The target is a DUF6894 domain-containing protein from Methylobacterium, and the sequence used here may be just one domain of it. Its site combines a helical face, including Glu38, Leu39 and His42, with nearby strand and loop residues such as Ile8, Asp10 and Glu18.

Target sequence: MPRYYFDIDDGQFIADKEGLDLPGPADAREQTKLVLGELALHLLDERDFAQLSVEVRDSEGRRMKGTLVMMIENIT

Starting antibody Fv: VH: EVQLVESGGGVVQPGRSLRLSCAASEFDSILRYYHWVRQAPGKGLEWVALIFDYRDYTYYADSVKGRFTISRDNSKNTLYLQMNSLRAEDTAVYYCARNIDQKVSLSSGMGVWGQGTTVTVSS VL: EIVMTQSPAFMSATPGDKVNISCKASQDIGRRLNWYQQKPGEAAIFIIQEASTLLPGISPRFSGSGYGTDFTLTINNIESEDAAYYFCLQAYSFTRTFGGGTKVEIK

Predicted starting complex, target first:
């Protein structure tokens, strides 16, 4: 199985050194959503704005990027 | 695959401090939850603290909040528990543990445990 | 904190028995409940994930059920090696909490 690496950027870049073996790009896409969701749970406790991205790479380079943005605004 | 070994336990007087260490064979992953769990003599398990290795988010049991600090040093593959203002009720075997590595999930369980280190707080 | 209540605190069983251990949460935790086995003098072993998922290497005699607030660990055809403490742990909150434990002895 190909190995995919899920690098995090939330204003600070954090490289994934371990990676995860997944069957293919569709699985890497689903894993990207899971990683974004898990990180967002921790961020929601402390802030009204967060921008978070996960960059997926394999042995040949970068393949995809997921971005999650959360913002709470007053509407009055 | 991953092995955890605790050290630093001992006998200390109430009000003193002690730092526990947990050596990991590998610490270089992201999105792992590391825990301390304790067990007083003849009692059940008590969850103490966790650290999530993304930005080192930490969470504590109410019984230790403000007195204990969980931390990690990736360059040394080591998890720490700094225990300040120790009380007799902190007497326990302290285990470090890591979530199982098949899932990145809050609900994932502690699949890797150390063998424990004993802390005794007595006059 | 979420309070986890286990019952019974203690039970004695005969080899071949079916044993049920109850764990109740103080609030709805969905299926975010894990079970652990601990033999005297040892670290705990993770046996059931998310209420009902048996971990690799754990005997199929163990099973878990429940959702929301009421959960059960079942040990079918209990054997002498199953004598241990059993703990539930809620993993719904970042601040985990264990149940009080159930000591199972085999006659």
């Amino acid at each position: 199985m190909p190995r995919y690496y899920f690098d995090i950027d939330d204003g600070q870049f954090i490289a994934d050194k371990e990676g995860l073996d997944l069957p293919g790009p569709a699985d890497a896409r689903e894993q990207t959503k899971l990683v974004l969701g898990e990180l967002a749970l921790h961020l929601l406790d402390e802030r009204d704005f967060a921008q978070l991205s996960v960059e997926v790479r394999d042995s040949e380079g970068r393949r995809m990027k997921g971005t999650l943005v959360m913002m709470i605004e007053n509407i009055t | 695959e991953v092995q955890l070994v605790e050290s630093g336990g001992g006998v200390v007087q109430p009000g003193r401090s002690l730092r526990l260490s947990c050596a990991a064979s590998e610490f270089d992953s992201i999105l792992r939850y590391y825990h301390w769990v304790r067990q007083a003599p003849g009692k059940g398990l008590e969850w103490v603290a966790l650290i999530f290795d993304y930005r080192d988010y930490t969470y504590y049991a109410d019984s230790v909040k403000g007195r204990f600090t969980i931390s990690r040093d990736n360059s040394k593959n080591t998890l720490y528990l700094q225990m300040n203002s120790l009380r007799a009720e902190d007497t326990a075997v302290y285990y470090c543990a890591r979530n199982i590595d098949q899932k990145v999930s809050l609900s994932s369980g502690m699949g890797v445990w150390g063998q424990g280190t004993t802390v005794t707080v007595s006059s | 904190e979420i309070v986890m209540t286990q019952s019974p605190a203690f039970m004695s069983a005969t080899p071949g028995d079916k044993v049920n251990i109850s764990c109740k949460a103080s609030q709805d935790i969905g299926r975010r409940l894990n079970w652990y086995q601990q033999k005297p003098g040892e670290a705990a072993i993770f046996i059931i994930q998310e209420a009902s998922t048996l971990l690799p290497g754990i005997s199929p005699r163990f099973s878990g059920s429940g959702y929301g607030t009421d959960f059960t660990l079942t040990i079918n055809n209990i054997e002498s090696e199953d004598a241990a403490y059993y703990f539930c742990l809620q993993a719904y909150s970042f601040t985990r909490t264990f149940g009080g434990g159930t000591k199972v002895e085999i006659k």

Numbering runs sequentially along each chain, without an antibody scheme. Antibody residues are marked heavy or light, and unmarked ones belong to the target. All structures and effects on binding are computed, and none has been tested experimentally.

## Trial 1: The third loops

What happens when the starting design takes heavy L106P with light A91T and F94L? The model finds it about as likely to bind, so the start remains the running best.

Light Leu94 lies against Leu41 and His42, just as phenylalanine does. Proline, which has no backbone NH, loses heavy Leu106's backbone hydrogen bond to Glu38, while heavy Lys103 gains a salt bridge to Asp16, perhaps offsetting it. Light 91 makes no lasting contact either way.

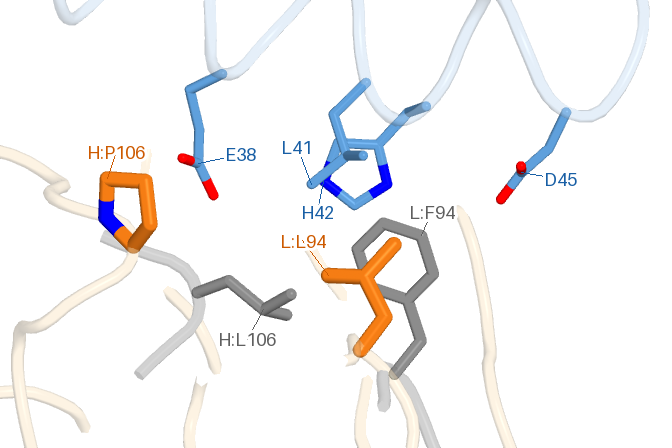
Light F94L and heavy L106P near Glu38, Leu41 and His42, with old side chains gray, new ones orange and target residues blue. Each close-up shows one of several predicted models, with close polar atoms joined by dashes; the text goes by what most predictions agree on, which may be fewer bonds.

## Trial 2: Exchanging aromatic and charged residues

How do heavy D28W, R32Y, Y54I and Y59R fare? Together they make binding less likely, by the model, and are dropped.

The variant cannot be placed reliably. In the start, heavy Arg32 pairs with Glu18, heavy Tyr59 hydrogen-bonds to His42, and heavy Tyr54 bonds to Asp10 while covering Ile8, Ile14 and Leu39. Replacing any of them could be costly.

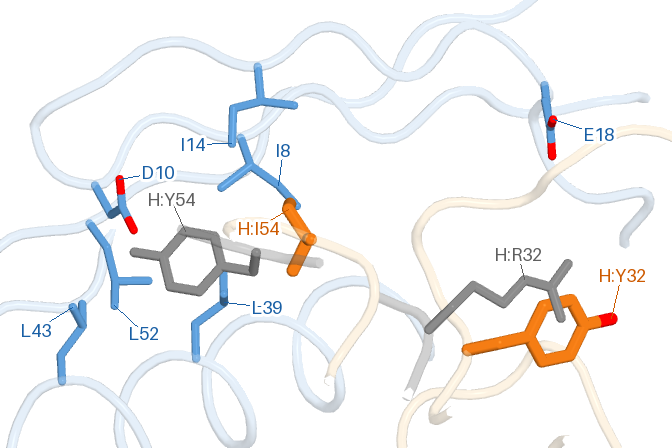
Heavy Y54I and R32Y with Ile8, Asp10, Ile14, Glu18 and Leu39.

## Trial 3: The heavy third loop and light 94

What about heavy D101I, Q102G and K103Y with light F94R? This design is predicted to be more likely to bind and becomes the running best.

Light Arg94 keeps the Leu41 contact, hydrogen-bonds to that residue's backbone and forms a salt bridge with Asp45. Its long, positively tipped side chain seems suited to a greasy spot beside an acid. Previously idle positions also engage: heavy Ile101 meets Glu38 and bonds through its backbone to Gln31, and heavy Tyr103 reaches Leu22. Heavy 104 and 106 lose their Glu38 contacts, and heavy Ser29 its bond to Glu18. No single change can claim the net gain.

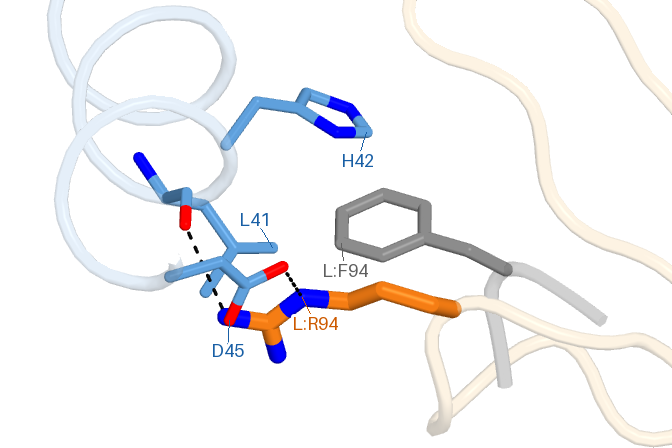
Light F94R beside Leu41, His42 and Asp45.

## Trial 4: Heavy 52, heavy 102 and light 94

Where do heavy F52I and G102L with light R94G lead? By the model, the variant is far less likely to bind.

No dependable complex emerges. Glycine cannot reproduce light Arg94's salt bridge, and isoleucine lacks the ring that heavy Phe52 sets against Leu39 and His42. Either loss may contribute, as may the added bulk at heavy 102.

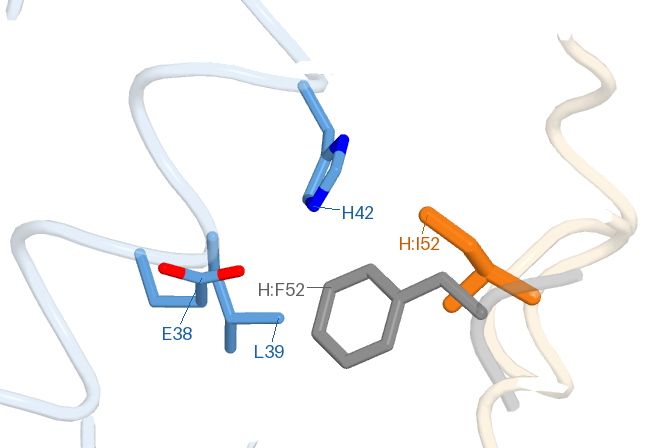
Heavy F52I near Glu38, Leu39 and His42.

## Trial 5: Heavy 31, 32 and 52

What do heavy L31D, R32M and F52L do? The predicted chance of binding falls sharply.

The binding position is uncertain, leaving only the old contacts as a guide. Heavy Leu31 rests on Val35, a nonpolar neighbor that probably suits aspartate poorly, and uncharged methionine cannot replace heavy Arg32's salt bridge to Glu18.

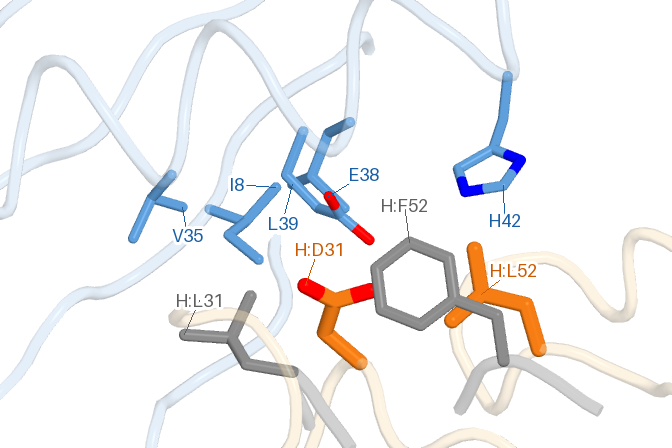
Heavy L31D and F52L with Ile8, Val35, Leu39 and His42.

## Trial 6: Different rings, different charges

How does the antibody respond to heavy L31E, Y54W and Y103H with light R94K? It is much less likely to bind, according to the model.

Without a trustworthy structure, the causes are guesses. An acid again replaces the leucine beside Val35, and tryptophan is bulkier than heavy Tyr54 and lacks its hydroxyl for bonding to Asp10.

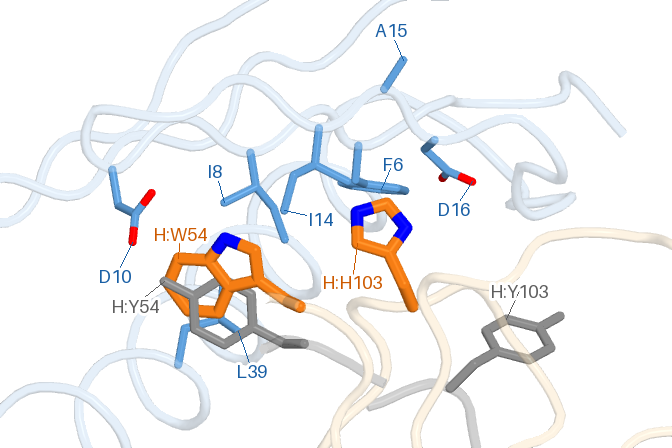
Heavy Y54W and Y103H with Phe6, Ile8, Asp10, Ile14 and Leu39.

## Trial 7: The first and second heavy loops

What follows from heavy S29Y, R32L, Y33S and R55Q? Binding becomes far less likely in the model.

The model settles on no clear arrangement. The changes remove the charges that pair heavy Arg32 with Glu18 and heavy Arg55 with Asp10, along with heavy Tyr33's ring against Glu38 and His42. The acidic surface probably loses much of its complement.

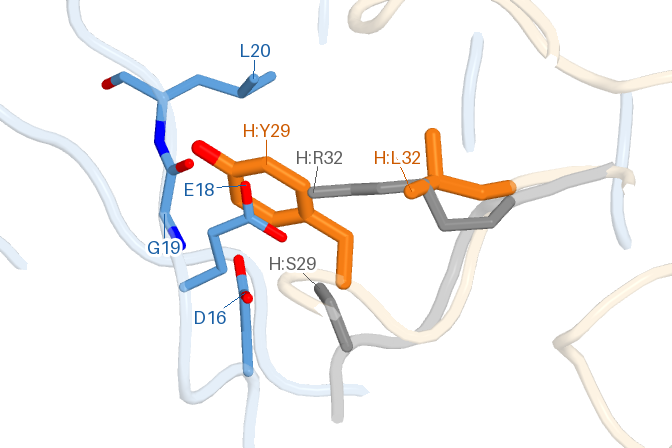
Heavy S29Y and R32L, laid onto the earlier design's pose, near Asp16, Glu18 and Leu20.

## Trial 8: Similar side chains

What is the effect of heavy I30L, F52L and Y103F with light R94K? The model rates this variant less likely to bind, so the trial 3 design stays.

Heavy Leu52 keeps His42 but loses Leu39, heavy Phe103 leaves Leu22, and heavy Leu30 trades Ile14 for Asp16. Light Lys94 preserves the Asp45 salt bridge but not the bond to Leu41's backbone. New contacts elsewhere, including heavy Leu31 with Leu39, apparently fail to compensate.

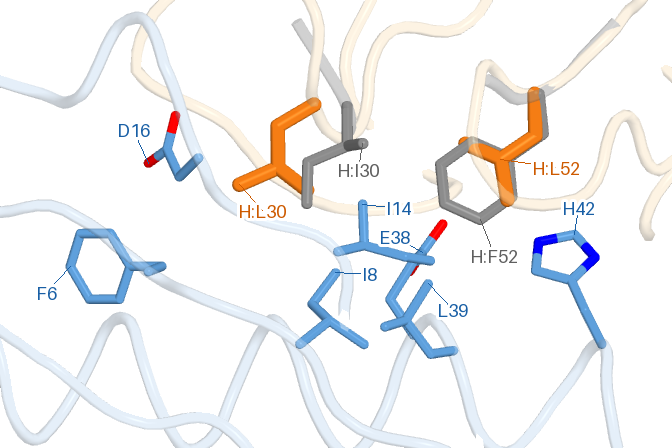
Heavy I30L and F52L among Ile8, Ile14, Asp16, Leu39 and His42.

## Trial 9: Heavy 53, heavy 100 and light 93

What comes of heavy D53G and I100Y with light S93T? The result is more likely to bind, by the model, and takes over as the running best.

None of these positions holds a steady target contact before or after, so direct contacts do not explain the gain. Heavy Ser29 regains its hydrogen bond to Glu18 and heavy Tyr103 reaches Pro23, which may reflect a shift in the loops.

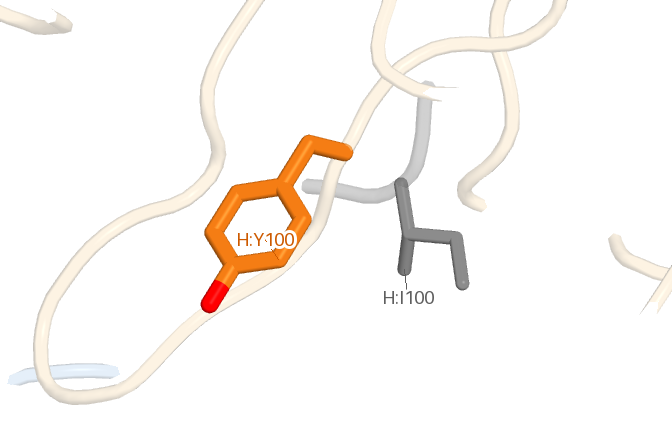
Heavy I100Y, with the old binder laid onto the new pose and no target residue close enough to draw.

## Trial 10: Heavy 31, 32, 52 and 102

How do heavy L31Y, R32Q, F52I and G102D work together? They leave the antibody far less likely to bind in the prediction.

Heavy Tyr31 adds contacts with Ile8 and Asp16 and bonds to Phe6's backbone. But heavy Gln32 loses Glu18, heavy Ile52 loses Leu39, and heavy Asp102 only grazes Leu20. Both aliphatic replacements at heavy 52 miss Leu39 where a structure is available, suggesting the ring is needed to span Leu39 and His42.

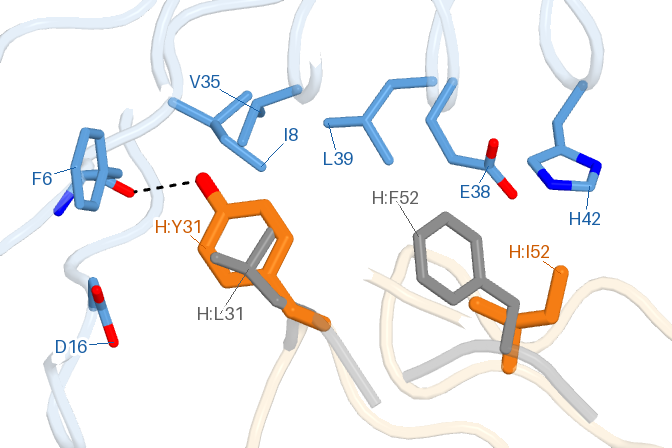
Heavy L31Y and F52I with Phe6, Ile8, Val35, Leu39 and His42.

## Trial 11: Tyrosines and a light-chain arginine

What if heavy Y33F, Y54L and Y59D join light R32G? The modeled likelihood of binding drops steeply.

No reliable structure results. In the running best, these tyrosines hydrogen-bond to Asp10, Glu38, His42 and Asp45, and light Arg32 pairs with Glu38. Stripping the hydroxyls and that positive charge plausibly dismantles the polar network.

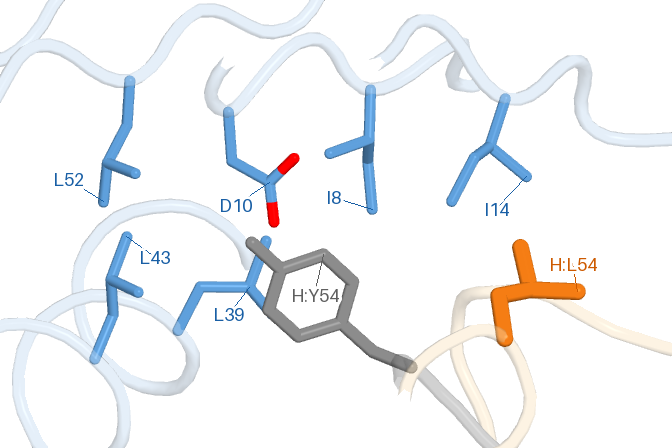
Heavy Y54L near Ile8, Asp10, Ile14, Leu39 and Leu43.

## Trial 12: Along the helix

How do heavy Y33R, Y57D and I101L with light R94G turn out? The model considers binding much less likely.

Heavy Arg33 forms a salt bridge with Glu38 but gives up His42. Heavy Asp57 bonds to His42 yet loses Glu46, a fellow acid. Heavy Leu101 leaves Leu20, and light Gly94 loses Leu41 and Asp45. New salt bridges seem unable to repay so much lost contact.

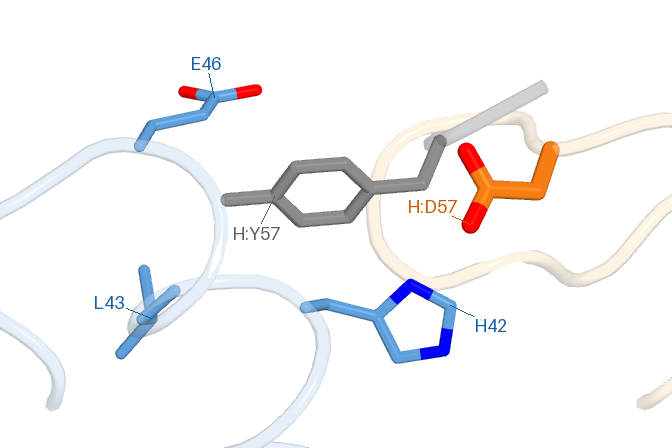
Heavy Y57D beside His42, Leu43 and Glu46.

## Trial 13: Heavy 57, 104, 111 and light 55

What do heavy Y57F, V104A and G111D with light L55A bring? This version is more likely to bind, by the model, and is carried forward as the running best.

Heavy Phe57 gives up the hydrogen bond to Glu46 but still touches it and His42, and adds Leu43. The ring may therefore matter more here than the hydroxyl. Heavy Ala104 skims Gln31 and Leu34, heavy Ile101 gains Leu34, and heavy Tyr103 leaves Pro23. Heavy 111 and light 55 make no steady contact, and the credit cannot be divided.

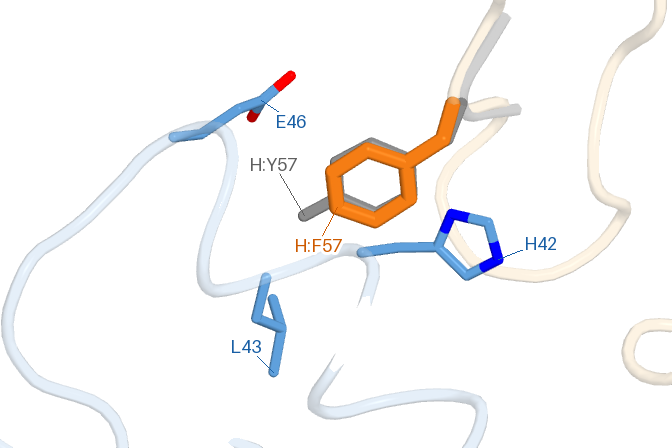
Heavy Y57F with His42, Leu43 and Glu46.

## Trial 14: Aromatics and a proline

Where do heavy F27L, Y54L and Y59S with light R94P leave the design? It is far less likely to bind, the model says.

Its placement is unresolved. Leucine cannot supply heavy Tyr54's bond to Asp10, serine is probably too short to mimic heavy Tyr59 at His42 and Asp45, and proline lacks light Arg94's charge.

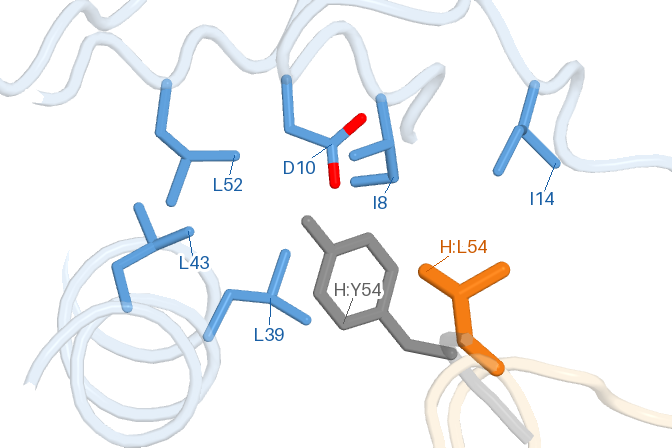
Heavy Y54L with Ile8, Asp10, Ile14 and Leu39.

## Trial 15: The first heavy loop

What happens with heavy F27L, R32S and Y33S? Predicted binding is much less likely, and the running best stands.

Heavy 27 has no steady contact in either form. Heavy Ser32 only brushes Glu18, and heavy Ser33 loses both Glu38 and His42, probably for lack of reach. Heavy Arg98 picks up a salt bridge to Glu18 without rescuing the design.

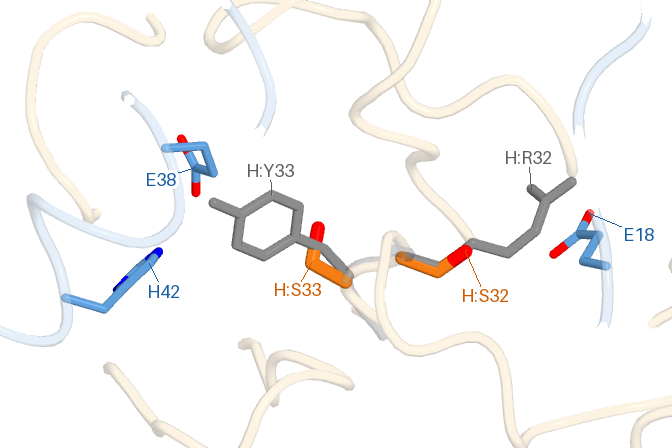
Heavy Y33S and R32S near Glu18, Glu38 and His42.

## What this target wants

The overall best is the trial 13 design, which accumulates the changes from trials 3, 9 and 13. It is predicted to be far more likely to bind than the start, with a confidently modeled interface.

Final antibody: VH: EVQLVESGGGVVQPGRSLRLSCAASEFDSILRYYHWVRQAPGKGLEWVALIFGYRDFTYYADSVKGRFTISRDNSKNTLYLQMNSLRAEDTAVYYCARNYIGYASLSSGMDVWGQGTTVTVSS VL: EIVMTQSPAFMSATPGDKVNISCKASQDIGRRLNWYQQKPGEAAIFIIQEASTLAPGISPRFSGSGYGTDFTLTINNIESEDAAYYFCLQAYTRTRTFGGGTKVEIK

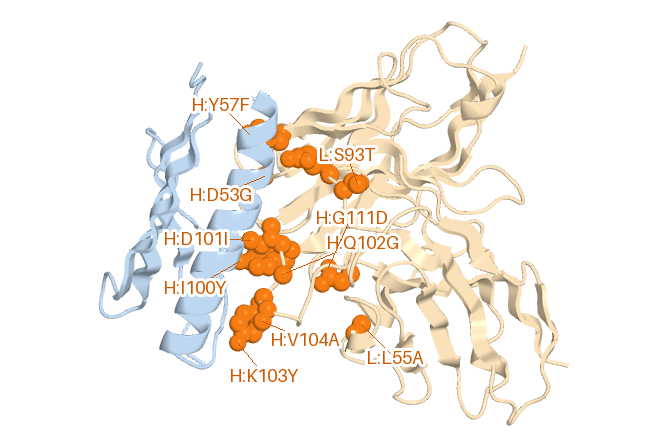
The final complex, with the target pale blue, the binder pale orange and side chains that differ from the start as orange spheres.

Because changes always come in groups, the lessons for each position are inferences. The predictions favor aromatic rings around His42: tyrosines at heavy 33 and 59, which also hydrogen-bond to it, phenylalanine at heavy 52, and phenylalanine or tyrosine at heavy 57. Heavy 54 suits tyrosine, which covers Ile8, Ile14 and Leu39 while bonding to Asp10.

They also favor arginines facing the acids, with heavy 32 at Glu18, heavy 55 at Asp10 and light 94 at Asp45. Nonpolar heavy Ile30, Leu31 and Ile101 cover the area around Ile8, Leu34 and Val35. In the final model, heavy Tyr100 and Tyr103 lie against Leu20, the latter also bonding to Asp27, while heavy Gly102 bonds through its backbone to Gln31.

By these predictions, avoid acids at heavy 31, 57 and 59, aliphatic or small residues in place of the rings at heavy 33, 52 and 54, and the loss of the arginines at heavy 32 and light 94.